# Mutations in an antibody Fv against a winged helix-turn-helix regulator

The target is a winged helix-turn-helix transcriptional regulator from Actinomycetes, or possibly one domain of it. Its site combines a largely polar helical surface with two strands and the mostly hydrophobic loop between them.

Target sequence: MALLALGEGRYRFNALRRRIDGVSERMLSQTLQTLERDGMLTREVLTAIPPRVEYSLTPLGARVAEQLRGLADLLEASVPELQTARDTHERDRG

Starting Fv: VH: QVQLVQSGAEVKKPGSSVKVSCKASGYTYTNNFAHWVRQAPGQGLEWIGWIFIDWGQTEYNEKFKGKATITADESTNTAYMELSSLRSEDTAVYYCARNSEATDDIYWGQGTLVTVSS VL: DIQMTQSPSTLSASVGDRVTITCRSSQSLLDSDGDNLLEWYQQKPGKAPKLLIYKADTLYSGVPARFSGSGSGTEFTLTISSLQPDDFATYYCFQAYSYPLTFGQGTKVEVK

Predicted starting complex, target first:
Amino acid sequence: MALLALGEGRYRFNALRRRIDGVSERMLSQTLQTLERDGMLTREVLTAIPPRVEYSLTPLGARVAEQLRGLADLLEASVPELQTARDTHERDRG
Amino acid sequence: QVQLVQSGAEVKKPGSSVKVSCKASGYTYTNNFAHWVRQAPGQGLEWIGWIFIDWGQTEYNEKFKGKATITADESTNTAYMELSSLRSEDTAVYYCARNSEATDDIYWGQGTLVTVSS
Amino acid sequence: DIQMTQSPSTLSASVGDRVTITCRSSQSLLDSDGDNLLEWYQQKPGKAPKLLIYKADTLYSGVPARFSGSGSGTEFTLTISSLQPDDFATYYCFQAYSYPLTFGQGTKVEVK
């Protein structure tokens, strides 16, 4: 979810947290740390009051996010076909 | 209540080093920074650098690269600044400050006088 | 580097006076969000700086309402509407727009 959101553009921490339903502050911080370690994320820091930290994807992160978007779109577009296949399977077993 | 307590005054010889500490109590914010600022006697304020404590990321005023090294120990809620190759020009009061993405608040330590004399 | 120039360097004033201090930056401090990343600090001898104003015009929590900030871009003003005995101090502007972060040279407000 964080990678997909960051594919839309740069985010401040609290904006990203609001963009991702149900994520705690601690969970988001840990996720961003992992993405940075994996080379998918950068931080731009300007220490004003309050500090401004903006998160954005590296070129690698952007490529990964694009593939994840494609997969998510395929799954969403396939919901009717998936439901039909499940309905057919349940009838044939019955 | 938040309180920042810095280590005590130091008197040092030229060529030596000093490590100043800044311990926070009551500080529970995440995504937080420790800043170091100095003030030479009779002079204005000068920003040295900061550490983004959660990540270990630092930013330095170019003037102090090679002179100052900023670190932190998250488990003890303490930030540090080490000054190397001390010269008389490094005589100053050194302040720490803490702030966080989570709030508009900023907290200051009481200052640490470092005196470099032969 | 962004140079921050305050005027005057020293100001003599009496309790009750309206005091105005200016700060000029060598570059605009207005960011892409429309915020001016300019802060005002008060400092008394032997004490740490105390934040008064951030984002050029936002009063910090706990600071008396007689303090106000204004300005945008490259020119900024700190105003004390009616000087009190507690306000004799040195005042610094500070830019948080680009590295290295820099202070003005200070303005000492002293008793007349």

Binder residues carry H: for the heavy chain or L: for the light chain, and target residues have no prefix. Numbering is sequential along each chain. All structures and outcomes are computed predictions, with no experimental measurement behind them.

Initially, heavy-chain aromatics cover V45 and V53 on the strands, both chains meet the loop from A48 to P51, and light-chain aspartates pair with R12 and R52. Each mutant is made from, and compared with, the best design so far, called the parent.

## H:N99Y

H:N99 in CDR-H3 hydrogen-bonds to the A48 backbone and rests against P51. With tyrosine here, the mutant scores below the parent. It cannot be placed reliably on the target, so its contacts are unknown, but the ring probably cannot reproduce the short amide's bond.

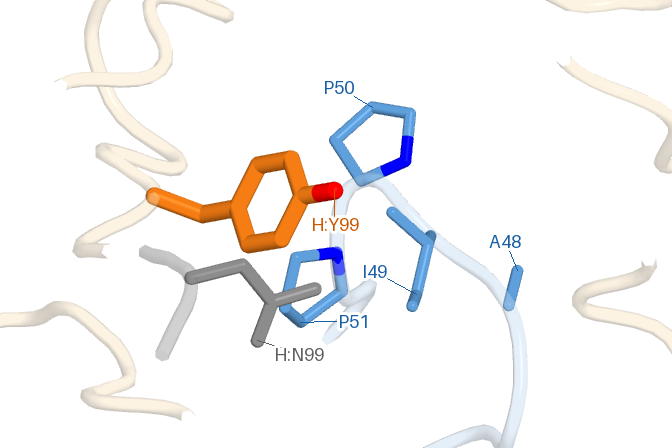
H:N99Y beside A48 to P51, with the old side chain gray, the new one orange and target residues blue. The close-ups each come from a single predicted structure, whose polar contacts are dashed; the text counts only contacts that most of the models share.

## H:A34V, H:T103S, H:D104N and L:A96S

L:A96 in CDR-L3 sits against A48. H:T103 and H:D104 only graze the loop, and H:A34 has no stable contact. The combination scores about level with the parent and is not kept. L:S96 bonds to the I49 backbone, the other three make no lasting contact, and the heavy chain gains F13 and S29 while releasing T47. Gains and losses may cancel.

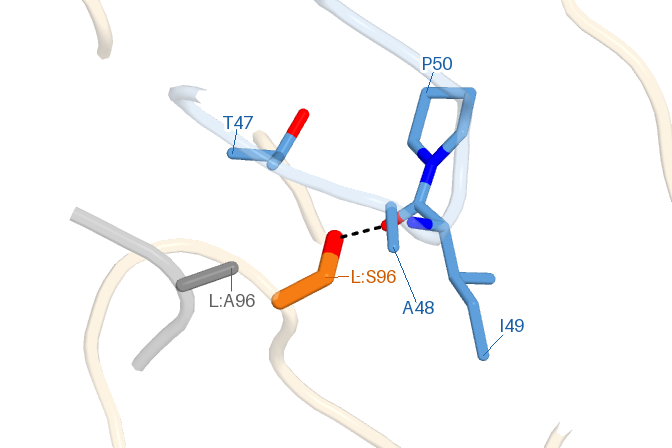
L:A96S beside T47, A48, I49 and P50.

## H:S100L

H:S100 in CDR-H3 lies at the edge of P50 and P51. Leucine scores below the parent and yields no dependable model of the complex. One possibility is that the larger side chain disturbs the shape of CDR-H3.

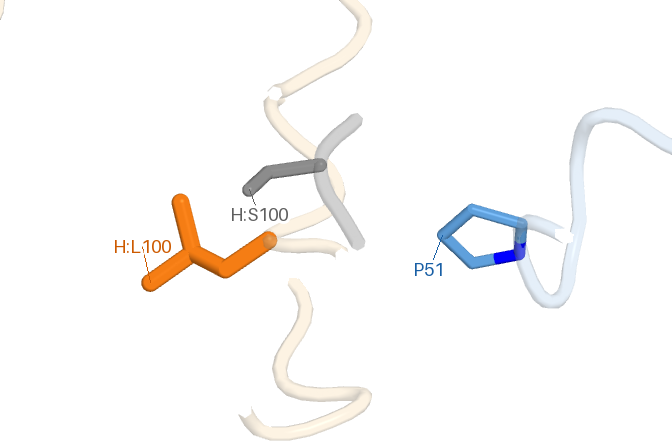
H:S100L near P51.

## L:A96Y

Tyrosine replaces the small L:A96, which touches A48. The result scores below the parent. The ring reaches T47, I49 and P50, while the heavy chain leaves T47 and gains contacts on the helices. These changes do not clearly explain the decline.

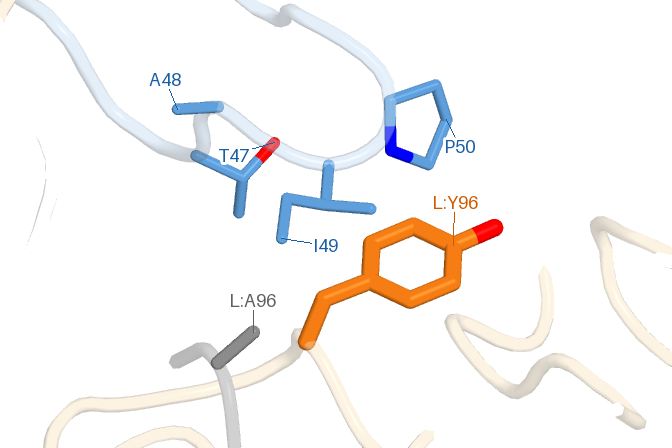
L:A96Y with T47, A48, I49 and P50.

## H:F33I, L:S32D, L:Y97H and L:Y99S

H:F33 in CDR-H1 spans V45, T47, P51 and V53. L:Y99 covers V45 and L46 and bonds to the V45 backbone, L:Y97 brushes L46, and L:S32 has no stable partner. This mutant scores roughly the same as the parent, which stays. The binder shifts, H:I33 meets A48 and P51, and none of the new light-chain residues holds a contact. New packing of H:T30 against F13 and E25 may offset the losses.

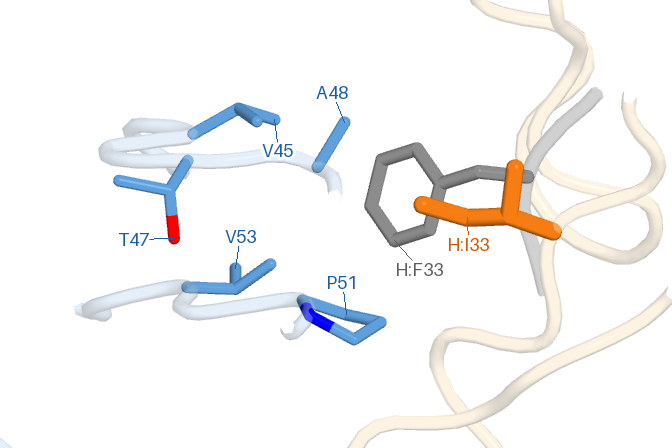
H:F33I among V45, T47, A48, P51 and V53.

## H:F33E, H:Q57K, L:K55V and L:S98A

H:F33 covers the hydrophobic strand surface, and H:Q57 hydrogen-bonds to R43. L:K55 skims I49 and P50, as L:S98 does L46. Together the mutations score far below the parent, with no reliable placement. A charge on hydrophobic surface and a lysine beside R43 are both plausible causes, though neither is isolated.

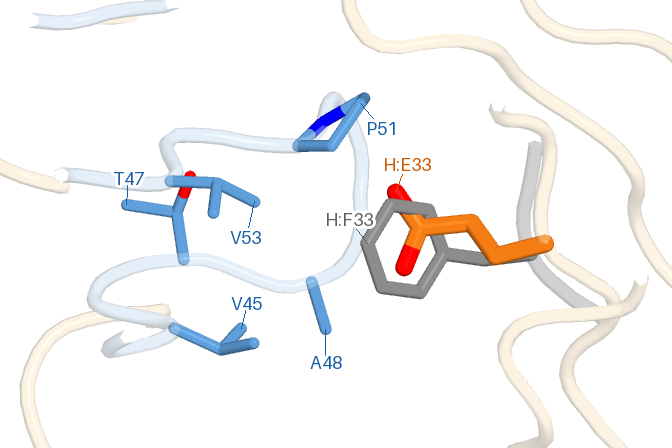
H:F33E among V45, T47, A48, P51 and V53.

## H:F33K, L:D35I, L:Y97M and L:Y99D

H:F33 and L:Y99 both lie on V45, whereas L:Y97 only grazes L46 and L:D35 has no lasting contact. The mutant scores far below the parent, and its bound position is uncertain. Uncharged replacements of H:F33 and L:Y99 are tolerated in an earlier combination, which suggests, without proving, that charge is the problem.

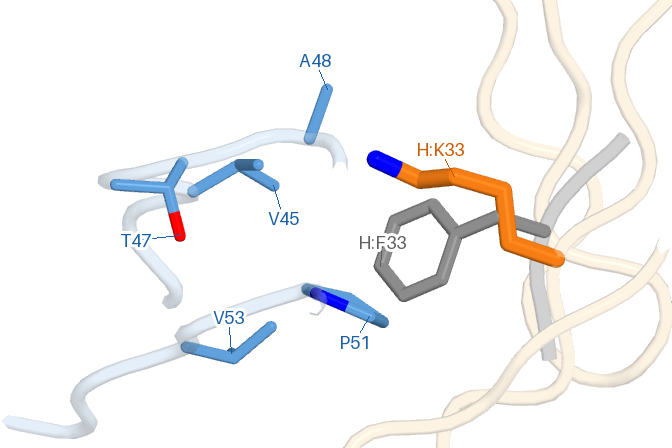
H:F33K among V45, T47, A48, P51 and V53.

## L:L101Y

L:L101 in CDR-L3 makes only glancing contact with T47. Tyrosine scores above the parent and is carried forward. Its ring meets I49 and it hydrogen-bonds to the A48 backbone, a pairing that probably suits a loop whose polar groups are mainly backbone. H:N31 also gains F13, S29 and Y55, while heavy-chain contacts with T47 are lost.

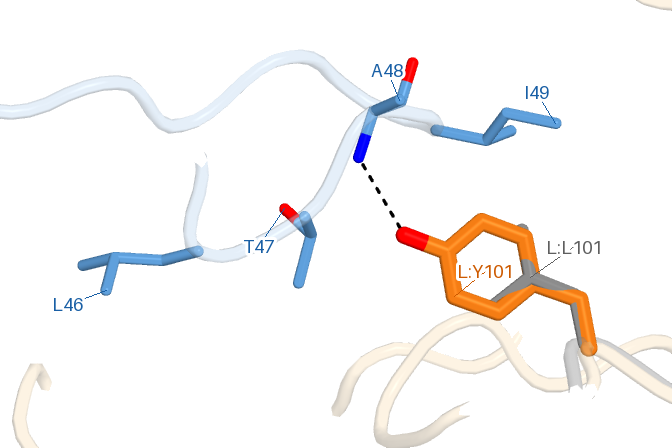
L:L101Y beside L46 to I49, with the old binder overlaid on the new pose.

## H:E101L

In this parent, H:E101 of CDR-H3 lies against F13, V53 and Y55, hydrogen-bonding to Y55 and, through its backbone, to N14. The leucine mutant scores far below it. Similar packing and the N14 bond remain, but the Y55 bond disappears and L:K55 comes close to the like-charged R52. Hydrophobic contact alone seems unable to replace the carboxylate.

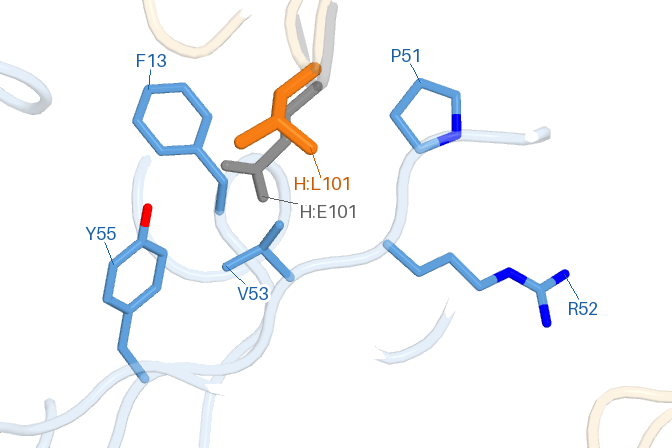
H:E101L with F13, P51, R52, V53 and Y55.

## H:N99Y with L:Y101 present

H:N99 still bonds to the A48 backbone and touches P51. Tyrosine again scores below the parent. Here the ring is modelled against I49 and P51 without the backbone bond, supporting the idea that this bond matters more than bulk. Hydrogen bonds to E25 and S29 are also lost.

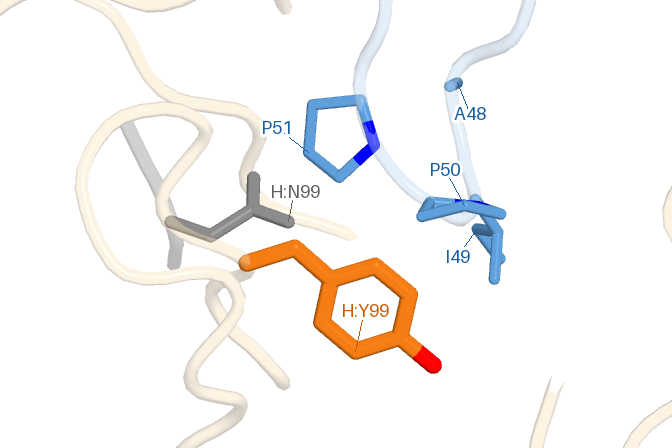
H:N99Y beside A48, I49, P50 and P51.

## L:A96S

L:A96 now rests on I49, and serine adds a hydroxyl to it. Scoring above the parent, this mutant takes its place. L:S96 keeps the packing, bonds to the I49 backbone and uses its own backbone to bond to T47. The added polar contacts likely account for the gain. The earlier neutral result with this serine involves other mutations and a parent lacking L:Y101.

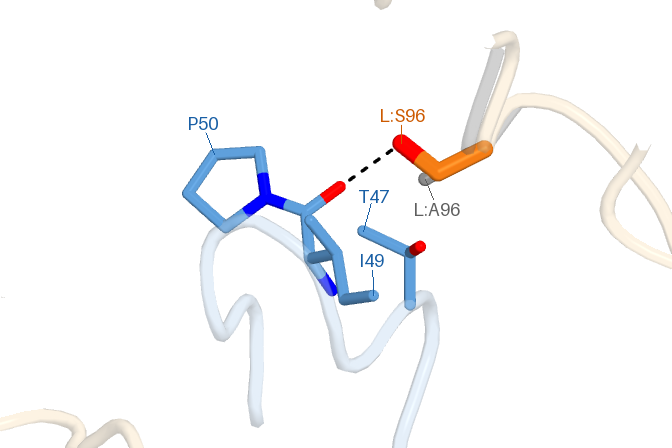
L:A96S beside T47, I49 and P50.

## L:S96D

Aspartate replaces the serine that bonds to T47 and the I49 backbone. It scores far below the parent. L:D96 touches only T47, and L:Y101 loses its hold on T47 and I49. A carboxylate is probably costly to bury against this uncharged loop.

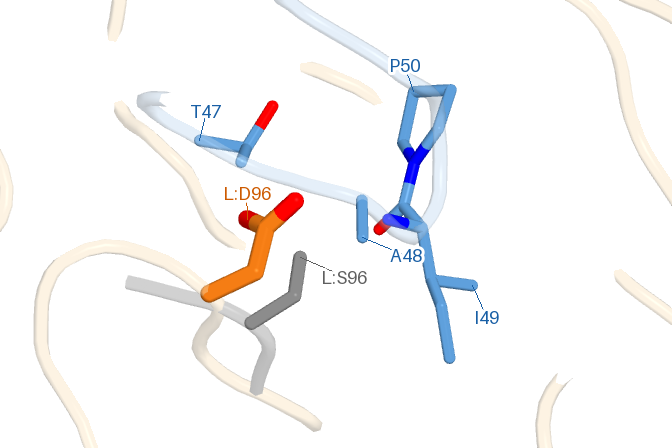
L:S96D with T47, A48, I49 and P50.

## H:E101G

Glycine removes the H:E101 side chain, which contacts F13, P51 and V53 and bonds to Y55. The mutant scores far below the parent. Only the backbone bond to N14 survives at this position. Taken with the leucine result, this suggests that glutamate's polar end is important.

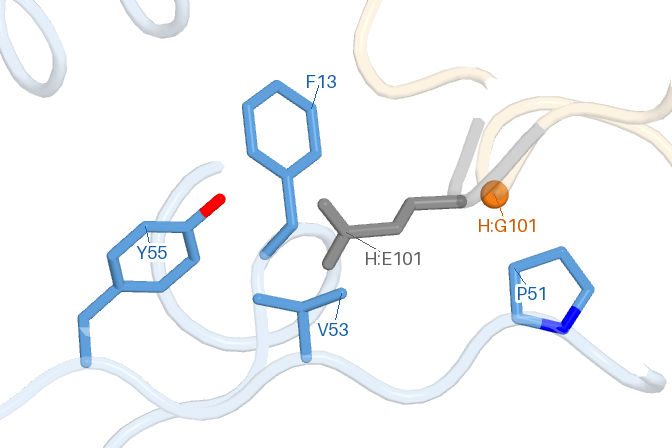
H:E101G with F13, P51, V53 and Y55.

## H:T30V, H:D54Y, L:S32D and L:T58E

H:T30 in CDR-H1 bonds to E25 and touches S29, while H:D54 in CDR-H2 scarcely reaches S29 and Q33. L:S32 bonds to R52, and L:T58 has no stable contact. The set scores above the parent, and all four mutations are kept.

H:Y54 lies along S29 and Q33 and bonds to Q33. H:V30 retains the backbone bond to E25 and meets R26, while neither new light-chain acid holds a contact. Salt bridges form from H:E74 to R26 and from H:E101 to R12, although H:E101 releases F13 and N14. Fuller coverage of the helix may explain the gain, but no single mutation can be credited.

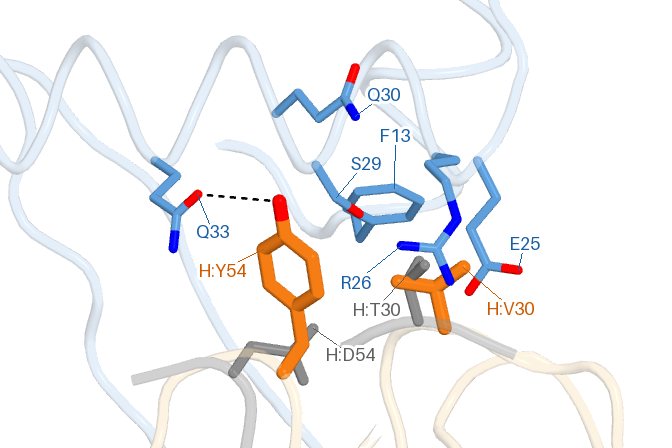
H:T30V and H:D54Y with F13, E25, R26, S29, Q30 and Q33.

## H:Y29S

H:Y29 in CDR-H1 only brushes E25. Serine scores below the parent, despite forming a hydrogen bond to E25. The salt bridge from H:E101 to R12 is lost as contacts rearrange, so the ring may act indirectly by supporting its own loop.

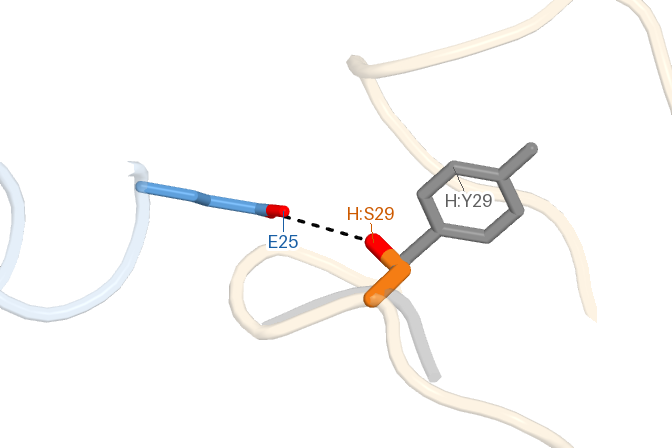
H:Y29S near E25.

## L:S96Y

L:S96 touches I49 and bonds to its backbone. With tyrosine, the design scores on a par with the parent, and serine stays. The ring covers I49 and P50, perhaps compensating for the loss of that bond and of the salt bridge from L:D31 to R52. Given its earlier decline, tyrosine's effect here appears to depend on the surrounding residues.

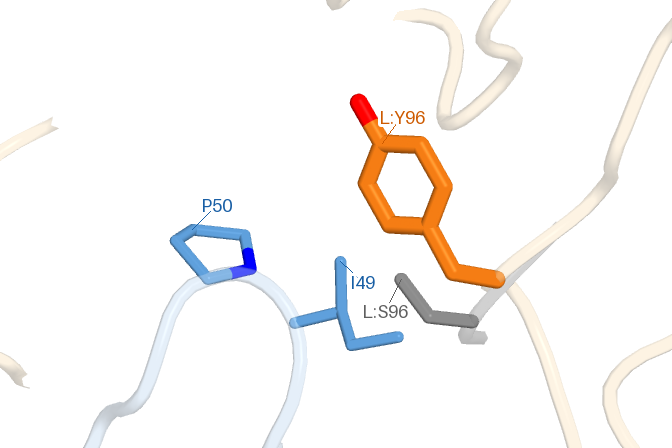
L:S96Y beside I49 and P50.

## H:S100D

H:S100 makes marginal contact with P51. Aspartate scores far below the parent. It touches P51 just as lightly, and the loss of a backbone bond from H:N31 to E25 hardly explains so large a drop. As with leucine, an effect on CDR-H3 shape is possible.

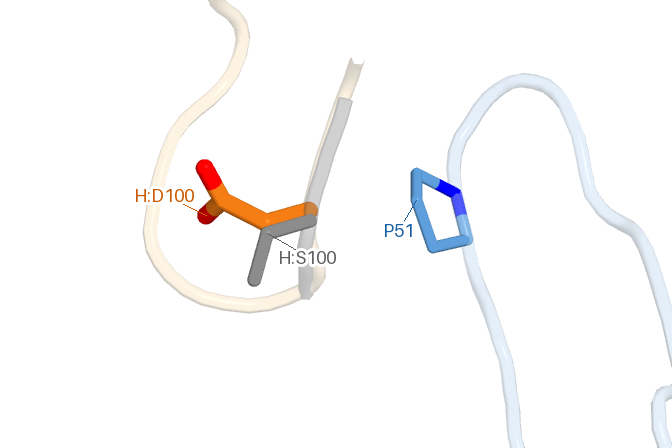
H:S100D near P51.

## H:F52W

H:F52 in CDR-H2 sits on V45 and V53. The tryptophan mutant scores far below the parent. Its larger ring adds R43 and Y55, but H:N31 loses F13 and S29, and H:V30 no longer packs against E25. The extra bulk may unsettle CDR-H1 on the helices, even though other contacts form there.

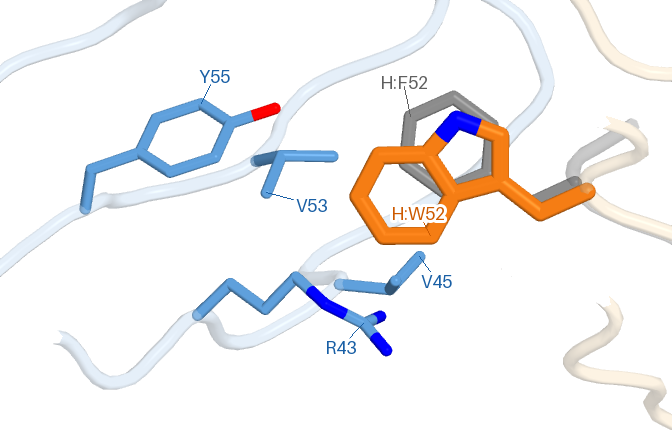
H:F52W with R43, V45, V53 and Y55.

## The final design and what the target favors

The best design carries H:T30V, H:D54Y, L:S32D, L:T58E, L:A96S and L:L101Y. It scores far above the starting Fv, and its interface is predicted with confidence.

Final Fv: VH: QVQLVQSGAEVKKPGSSVKVSCKASGYTYVNNFAHWVRQAPGQGLEWIGWIFIYWGQTEYNEKFKGKATITADESTNTAYMELSSLRSEDTAVYYCARNSEATDDIYWGQGTLVTVSS VL: DIQMTQSPSTLSASVGDRVTITCRSSQSLLDDDGDNLLEWYQQKPGKAPKLLIYKADELYSGVPARFSGSGSGTEFTLTISSLQPDDFATYYCFQSYSYPYTFGQGTKVEVK

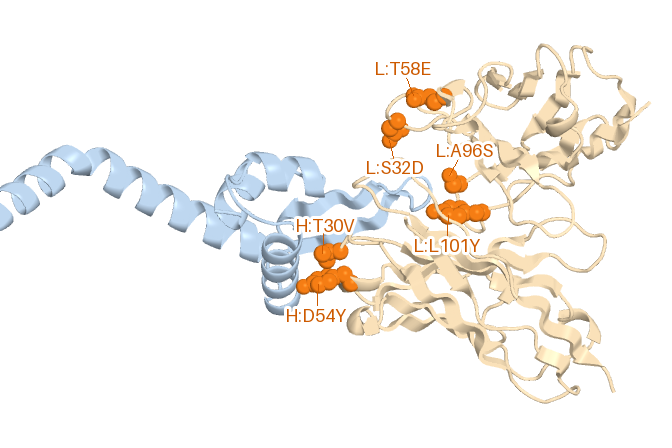
The final complex, with the target pale blue, the binder pale orange and side chains that differ from the start as orange spheres.

At the loop from A48 to P51, the predictions favor uncharged side chains that pack while hydrogen-bonding to the target backbone: H:N99, L:S96 and L:Y101. On the strands, the aromatics H:F33, H:W50 and H:F52 cover the hydrophobic surface around V45. H:V30, H:N31, H:Y54 and H:W55 extend the interface over the helices, although the benefit of valine and tyrosine is seen only within a group of mutations. Acidic residues meet the arginines, with H:E101 at R12, H:E74 at R26, and L:D31 and L:D33 at R52.

The predictions also favor retaining glutamate at H:101, along with H:S100 and H:Y29 despite their slight contact. They argue against aspartate at L:96, tyrosine at H:99, tryptophan at H:52 and, less certainly, charge at H:33. A larger side chain that touches more of this target can still lower predicted binding when existing contacts are lost in exchange.